Designing a minibinder against the flagellar regulator FtcR

A protein surface that mixes acidic, basic and nonpolar groups poses an awkward problem for a binder. Its charged side chains are already well served by water, so a partner that covers them has to replace the interactions it takes away, while also fitting the hydrocarbon that lies between them. The target here presented such a surface, built from helices and loops. It was the flagellar transcriptional regulator FtcR from Hyphomicrobiales, and the sequence used may represent a single domain of the protein.

Target sequence: REGSEPEIDGEPLPLPRRERRILEYLASNRGRRVTKTQVFNAIYGIFDEEVEENVVESHISKLRKKLREKLGHDPIDSKRFLGYRLVF

The starting design was a helical minibinder of 64 residues: SSEELREEIEFSTDNAIDFLEEAIRLAKSGDNEERVRSALRAAAVDIETALEAEEELEREERSQ

Predicted starting complex, target first:
Amino acid sequence: REGSEPEIDGEPLPLPRRERRILEYLASNRGRRVTKTQVFNAIYGIFDEEVEENVVESHISKLRKKLREKLGHDPIDSKRFLGYRLVF
Amino acid sequence: SSEELREEIEFSTDNAIDFLEEAIRLAKSGDNEERVRSALRAAAVDIETALEAEEELEREERSQ
């Protein structure tokens, strides 16, 4: 049965480190919505003030595409102004 | 884990190339300054990630 697969276990889903860390962050907060700012702070850190929160959207877009191709559906639910949540 | 680091270098570099190509297409279209900047910054993050992985690989191969 096809379902969401929040990859943590070495499943063959080759992801760049940034996208994998985003997925891991969403999986660790499964069922809970996290904001763009929370993802930004958790994954991108403080070493570059020029990195904008819009970069989060760019990497999440790539992540969604890869997950959709692998799973047949997009497991990341997003709500404007409320953030992102891994469903399942 | 050295193999995992080599794969990471490849994956992050490929992602950066995609963002750079996107930045070129947006720049050619005009009136996309914000989107060009965002693509370039996303590419920069992936390049830095690849460099971090390379440093980890170098350290791992020198350590036991």
């Amino acid at each position: 049965r096809e379902g969401s697969e929040p990859e943590i276990d070495g499943e063959p889903l080759p992801l760049p480190r940034r996208e994998r860390r985003i997925l891991e962050y969403l999986a660790s907060n499964r069922g809970r919505r996290v904001t763009k700012t929370q993802v930004f702070n958790a994954i991108y850190g403080i070493f570059d003030e020029e990195v904008e929160e819009n970069v989060v959207e760019s990497h999440i877009s790539k992540l969604r595409k890869k997950l959709r191709e692998k799973l047949g559906h997009d497991p990341i639910d997003s709500k404007r102004f409320l953030g992102y949540r891994l469903v399942f | 884990s050295s193999e995992e680091l080599r794969e990471e270098i490849e994956f992050s570099t490929d992602n950066a190339i995609d963002f750079l190509e996107e930045a070129i297409r947006l720049a050619k279209s005009g009136d996309n300054e914000e989107r060009v900047r965002s693509a370039l910054r996303a590419a920069a993050v992936d390049i830095e990630t690849a460099l971090e992985a390379e440093e980890e690989l170098e350290r791992e191969e020198r350590s036991q």

All structures and binding outcomes described here are computational predictions, not measurements. At each step a script made one or more edits to the working design, meaning the best design so far, and the variant was compared with it. The first working design was the starting sequence, for which the calculation found no reliable position on the target.

The first step combined Arg41Asn, Glu48Arg and Ala53Tyr in the binder's second helix, and it was disfavored by the calculation. The edits removed a positive charge, reversed a negative one and put an aromatic ring where there had been only a methyl group. Neither parent nor variant could be placed with confidence, so no contacts were available to explain the result.

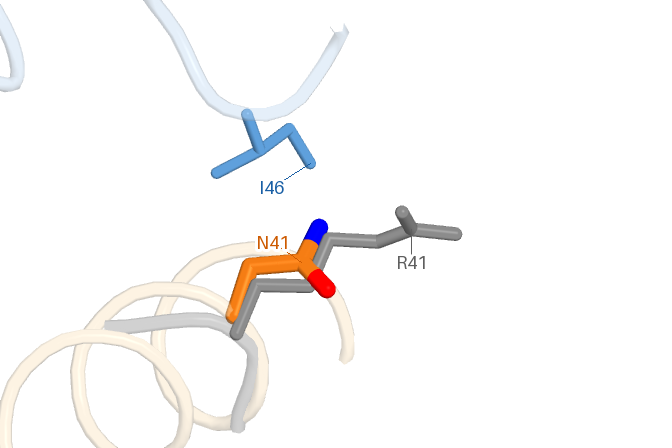
Arg41Asn near target Ile46, with the old binder laid onto the new pose, the old side chain in gray, the new one in orange and the target in blue. Dashes in these pictures mark polar contacts in a single prediction; the text counts only contacts that most of the models share.

Arg41His, made alone, was also disfavored. Histidine is shorter than arginine and mostly uncharged at neutral pH, so this position in the second helix lost both reach and charge. With the binding mode still undefined, neither loss could be tied to a partner on the target.

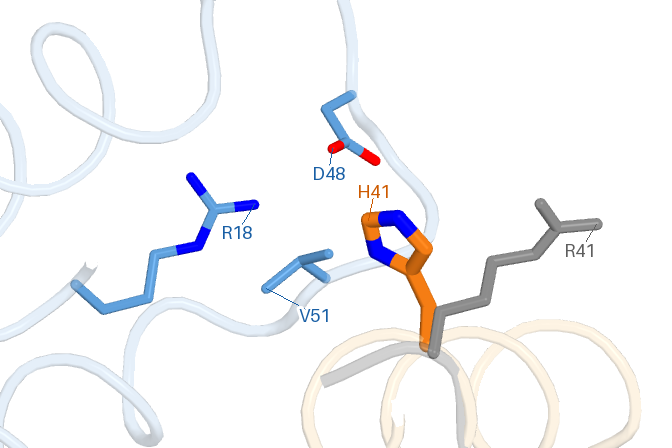
Arg41His with target Arg18, Asp48 and Val51, the old binder superimposed on the new pose.

Leu5Trp and Phe19Tyr in the first helix came next, together with Arg41Lys in the second, and the calculation disfavored the set. Tryptophan added bulk, tyrosine added a hydroxyl group, and lysine kept the positive charge on a smaller head group. The placement remained uncertain, and the decline could not be assigned to any one edit.

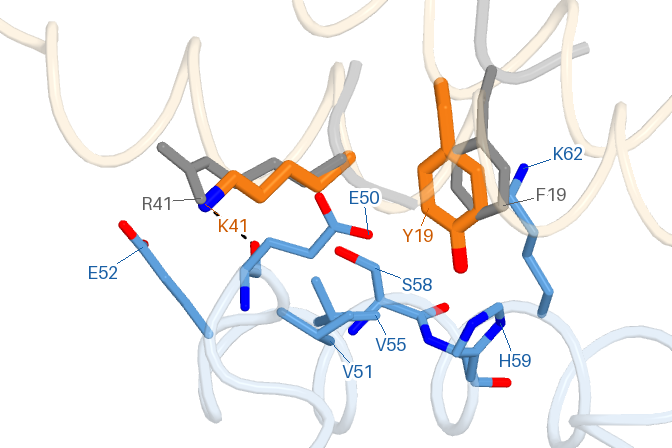
Phe19Tyr and Arg41Lys with target Glu50, Val51, Glu52, Val55, Ser58, His59 and Lys62.

The pairing of Asn15Leu with Asp46Asn was likewise disfavored. It exchanged a polar amide for hydrocarbon on the first helix and neutralized an acid on the second. The less polar binder had no better defined place on the target than its parent.

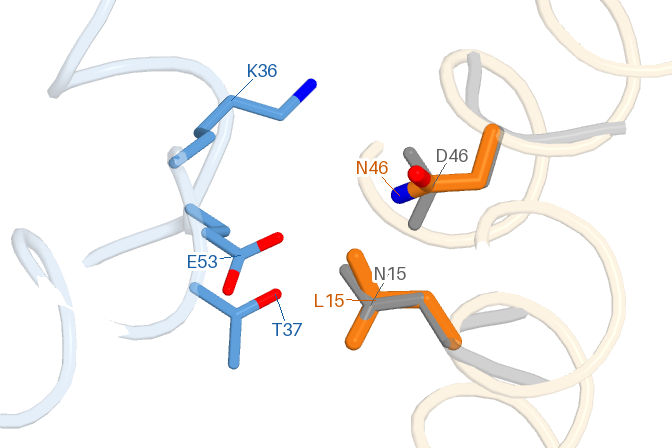
Asn15Leu and Asp46Asn with target Lys36, Thr37 and Glu53, the old binder laid onto the new pose.

When Thr49Ser and Ala53Phe were made together, the calculation again favored the working design. These positions lay about a turn apart on the second helix, where one lost a methyl group and the other gained a phenyl ring. No dependable model of the complex emerged to show which mattered.

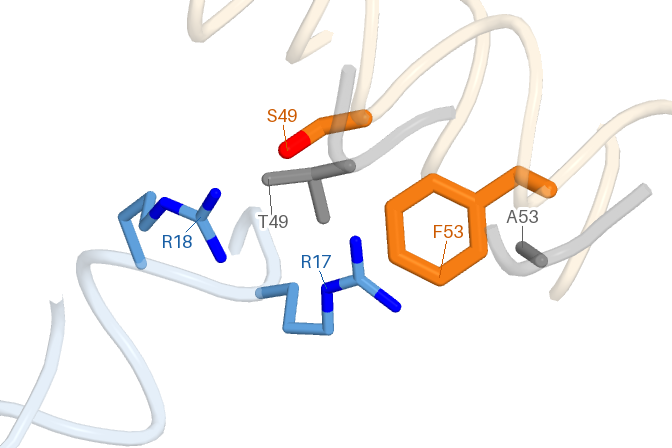
Thr49Ser and Ala53Phe with target Arg17 and Arg18.

The single edit Glu8Leu was disfavored. Leucine generally suits a helix, and here it replaced a charge on the first helix with a nonpolar group, but the variant did not settle on any part of the target.

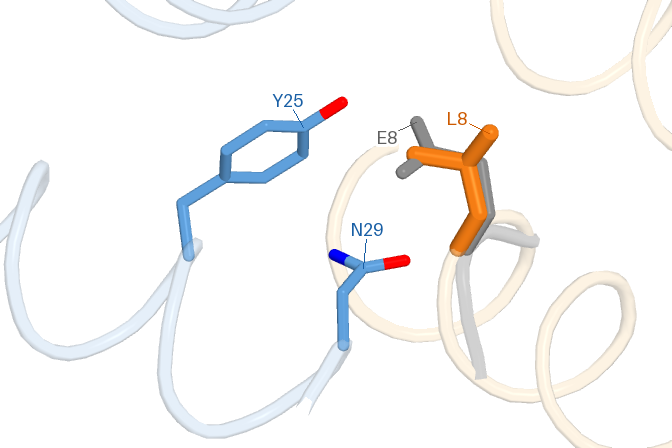
Glu8Leu with target Tyr25 and Asn29, the old binder superimposed on the new pose.

A step comprising Phe11Leu, Asp46Thr and Glu56Ser was disfavored as well. It took an aromatic ring from the first helix and two acids from the second. The predicted arrangement was too doubtful to support a structural explanation.

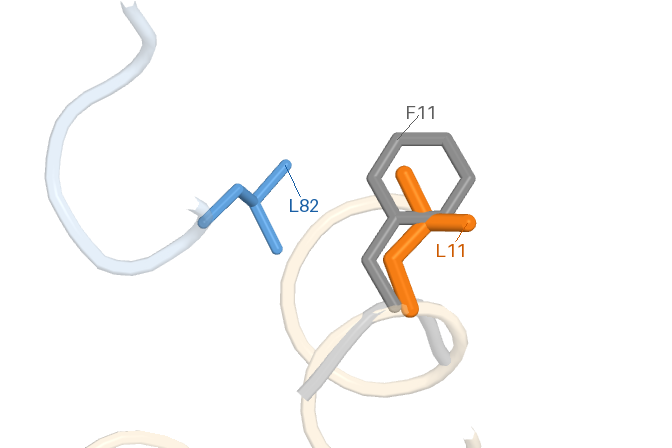
Phe11Leu near target Leu82, with the old binder laid onto the new pose.

Arg41Glu and Glu52Arg were then tried together, and the calculation disfavored them. This swap rearranged the charges along the second helix while preserving the binder's net charge. Net charge was therefore an unlikely cause, although there were still no trustworthy contacts to point to another.

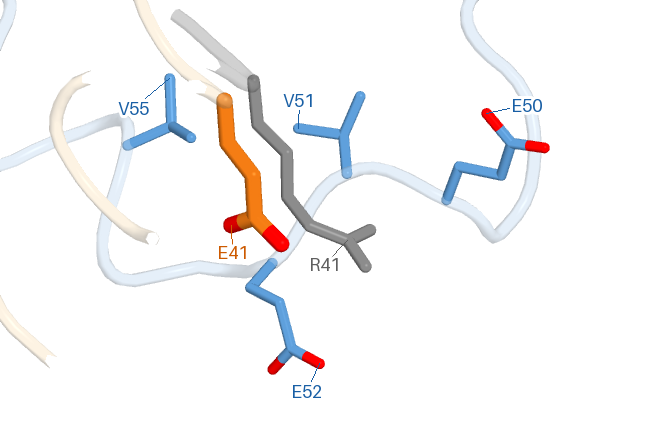
Arg41Glu with target Glu50, Val51, Glu52 and Val55.

Glu8Met, too, was disfavored. Methionine offered the first helix a more flexible, unbranched nonpolar side chain than leucine had, yet the binder's position stayed unresolved. None of the edits up to this point was kept, and the starting sequence remained the working design.

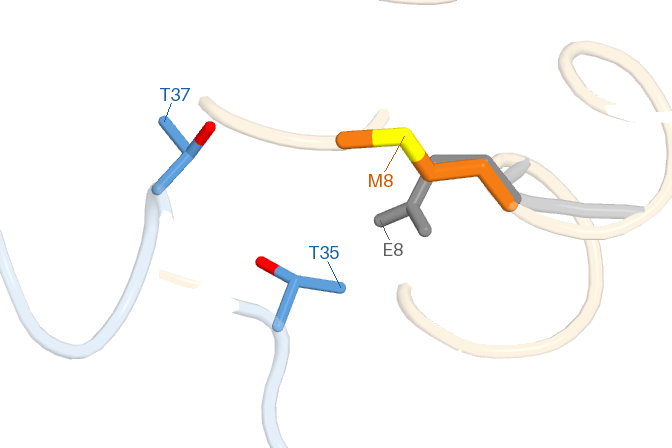
Glu8Met with target Thr35 and Thr37, the old binder overlaid on the new pose.

The single edit Thr49Asp was favored by the calculation. The binder now took up a defined position, in which Asp49 on its second helix lay against target Arg17 and formed a salt bridge with target Arg18. Adjacent arginines on a helix make a concentrated positive patch, and a carboxylate can pair with them through both charge and hydrogen bonding. That pairing probably helped to locate the binder, since neither the original threonine nor the serine tried earlier could offer a charge. Asp49 was carried forward.

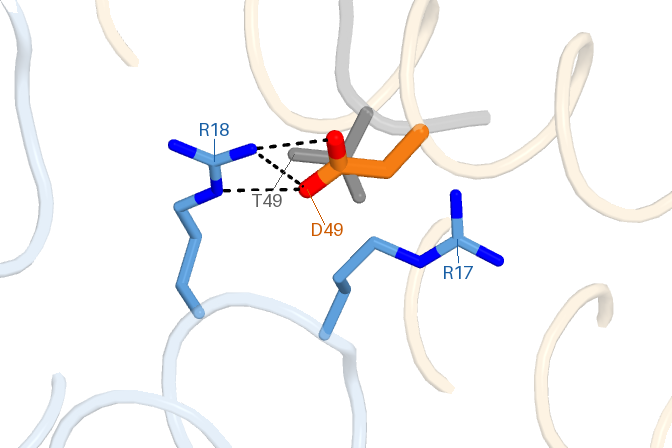
Thr49Asp with target Arg17 and Arg18.

Glu4Gln and Asn15Arg, both in the first helix, were strongly disfavored as a pair. In the working design, binder Glu4 sat near the like charge of target Glu5, while binder Asn15 rested on target Pro16 and made a hydrogen bond to target Glu19. After the edits the binder could no longer be reliably placed. Relieving a repulsion seemed unlikely to do such harm, so suspicion fell on the arginine, which may have been too long for the space or repelled by nearby target Lys62. The step did not separate the edits, and both were dropped.

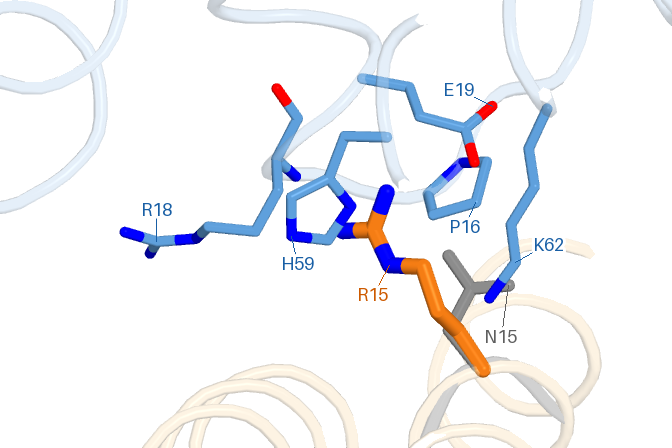
Asn15Arg with target Pro16, Arg18, Glu19, His59 and Lys62, the variant laid onto the earlier design's pose.

Asn15Ser alone was neither favored nor disfavored. Serine kept the contact with target Pro16 but lost the hydrogen bond to target Glu19. Elsewhere, binder Arg41 came to lie against target Glu50, while binder Glu7 left target Pro14 and binder Glu56 lost its salt bridge to target Arg17. Either these changes offset one another or the hydrogen bond was worth little. The working design kept Asn15.

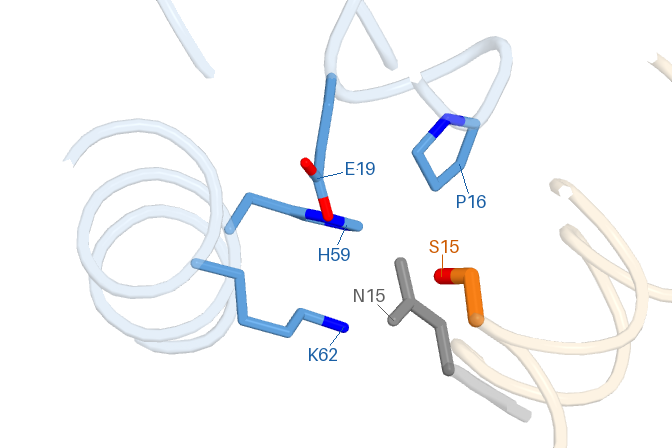
Asn15Ser with target Pro16, Glu19, His59 and Lys62.

Glu8Ile and Glu34Lys were made together, and the calculation strongly favored them. On the first helix, Glu8 had formed salt bridges with target Arg17 and Arg20, whereas Ile8 packed against the ring of target Pro14. On the second, Glu34 had been close to another acid, target Glu52, and Lys34 now lay against that residue. The interface also shifted, with binder Phe11 giving up its packing against target Pro14 and Leu15, and binder Asn15 its packing against target Pro16.

Each edit had a plausible benefit. Exposed salt bridges often yield little because water competes for both partners, so covering a proline with hydrocarbon may have been a good trade, while the lysine removed a likely repulsion. Neither could be credited alone. Leucine and methionine had been disfavored at binder position 8 before Asp49 was present, so any benefit from isoleucine presumably depended on its particular shape or on a binder already held in place. Both edits entered the working design.

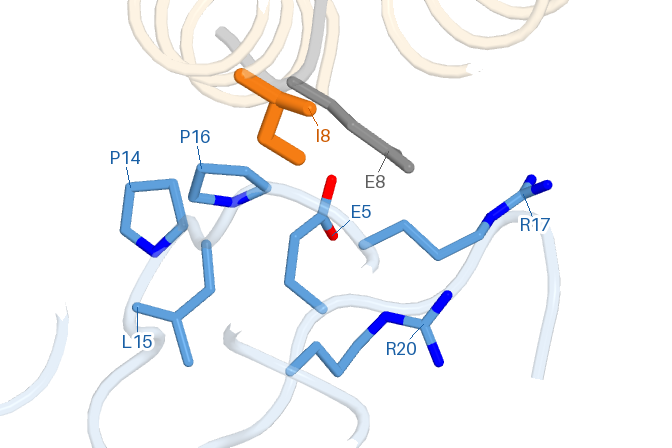
Glu8Ile with target Glu5, Pro14, Leu15, Pro16, Arg17 and Arg20.

The combination of Glu7Thr, Ser12Thr and Lys34Arg was favored. In the first helix, Thr7 lay against target Pro14 as the glutamate had, and Thr12 only grazed target Pro16, where the serine had brushed both Pro16 and Arg17. In the second, Arg34 kept the packing against target Glu52 and added a salt bridge to it, and binder Ala42 came into contact with target Val55. The flat guanidinium group of arginine is well shaped to meet a carboxylate, which made the new bridge an attractive explanation, though the threonines may also have contributed. All three edits were retained.

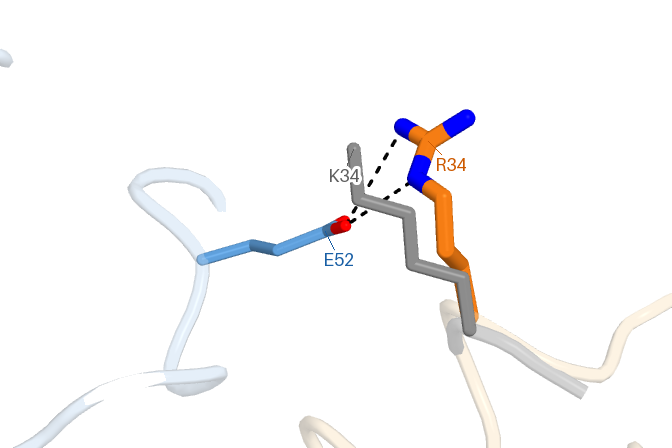
Lys34Arg with target Glu52.

Phe11Tyr left the calculated outcome about the same. Either ring, projecting from the first helix, packed against target Pro16 and Lys66. An aromatic face suits both a proline ring and the methylene chain of a lysine, and the added hydroxyl apparently neither helped nor interfered. Phe11 stayed in the working design.

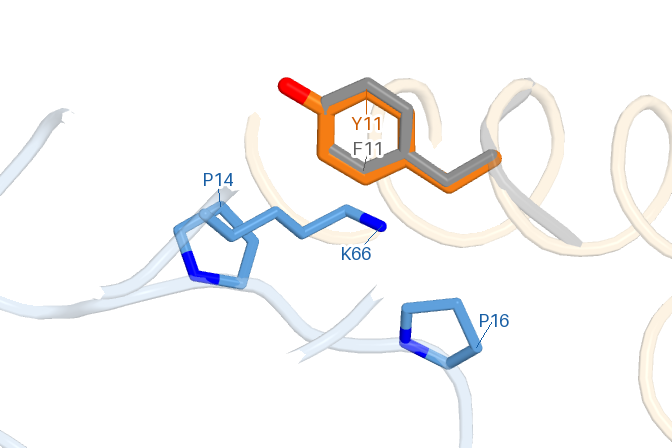
Phe11Tyr with target Pro14, Pro16 and Lys66.

Arg41Lys, this time on its own, made no appreciable difference to the calculation. Arg41 on the second helix had formed a salt bridge with target Glu50, whereas lysine made only glancing contact with Glu49, Glu50 and Val51 in that target loop. A positive charge near the acidic loop may have been enough without a specific pairing. This reading was compatible with the earlier disfavored steps that put asparagine, histidine or glutamate there, although only histidine had been tested alone and a combination containing lysine had also been disfavored. The arginine was kept.

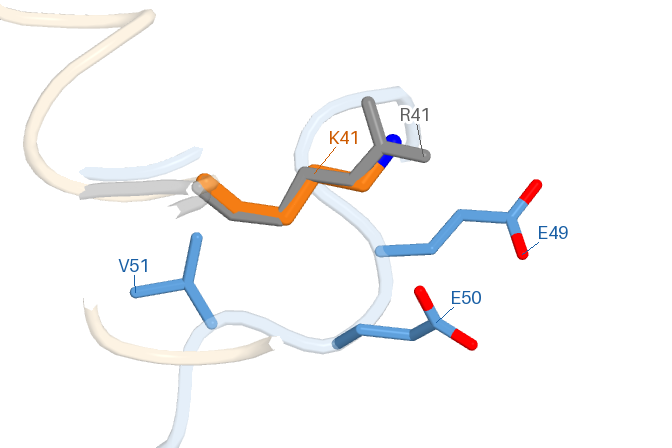
Arg41Lys with target Glu49, Glu50 and Val51.

Glu4Asp, Asn15Ser and Leu51Ile together came out about level with the working design. Binder Glu4 had only skimmed target Pro12 and Pro14, and the shorter Asp4 settled against Pro14. Binder Asn15 had by now been making hydrogen bonds to target Glu19 and Lys62; serine gave these up and simply packed against Lys62, as binder Asp18 now did too. Position 51 on the second helix had no persistent contact with the target as either leucine or isoleucine. Serine again appeared tolerable at binder position 15, but the edits were not adopted.

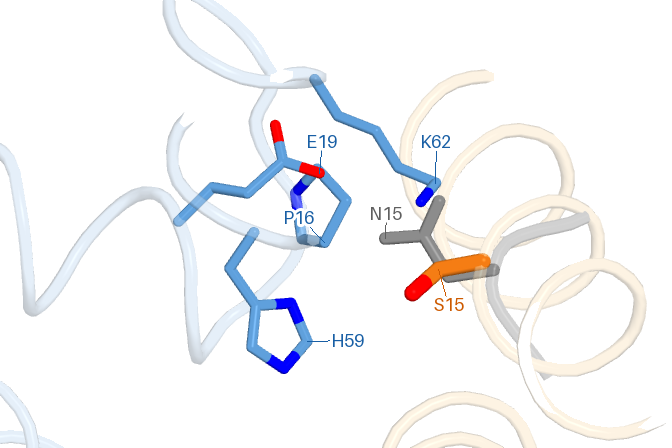
Asn15Ser in the variant also carrying Glu4Asp and Leu51Ile, with target Pro16, Glu19, His59 and Lys62.

The best design overall therefore carried Glu7Thr, Glu8Ile, Ser12Thr, Glu34Arg and Thr49Asp. It was strongly favored over the starting design, and its interface was predicted with confidence.

Final sequence: SSEELRTIIEFTTDNAIDFLEEAIRLAKSGDNERRVRSALRAAAVDIEDALEAEEELEREERSQ

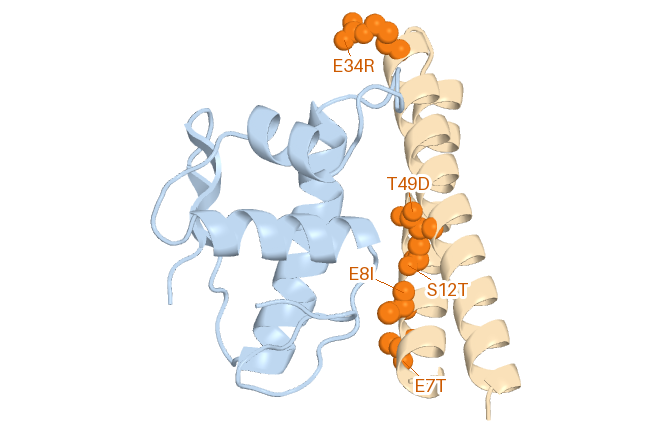
The whole final complex, with the target in pale blue, the binder in pale orange and the side chains that differ from the start as orange spheres.

The predictions favored a binder whose second helix answered the target's charges region by region. Toward one end it needed acid: binder Asp49, the only edit favored in isolation, formed salt bridges with target Arg17 and Arg18, and binder Glu52 also paired with Arg17. Toward the other end, basic side chains suited the target's acidic loop, with binder Arg34 paired to target Glu52 and binder Arg37 and Arg41 to target Glu50. Smaller residues completed this face. Binder Ser38 made a hydrogen bond to the backbone of target Glu52, binder Ala42 met target Val55, and binder Val45 lay against target Arg18, Tyr44 and Asp48.

On the first helix, the favored design covered target Pro14 with the uncharged, branched Thr7 and Ile8. An aromatic ring at binder position 11, either phenylalanine or tyrosine, served target Pro16 and Lys66, while binder Phe19 covered target Val55, Ser58 and His59. Binder Asp18 paired with target Lys62, and a small polar residue, asparagine or serine, suited binder position 15. The features to avoid, as far as steps with several edits could show, were a long cation at that position and an acid at binder position 34 facing the acidic loop. Nonpolar substitutions made before the binder had a defined position were never in a favored step, and the first predicted gain came from placing a carboxylate beside the target's adjacent arginines.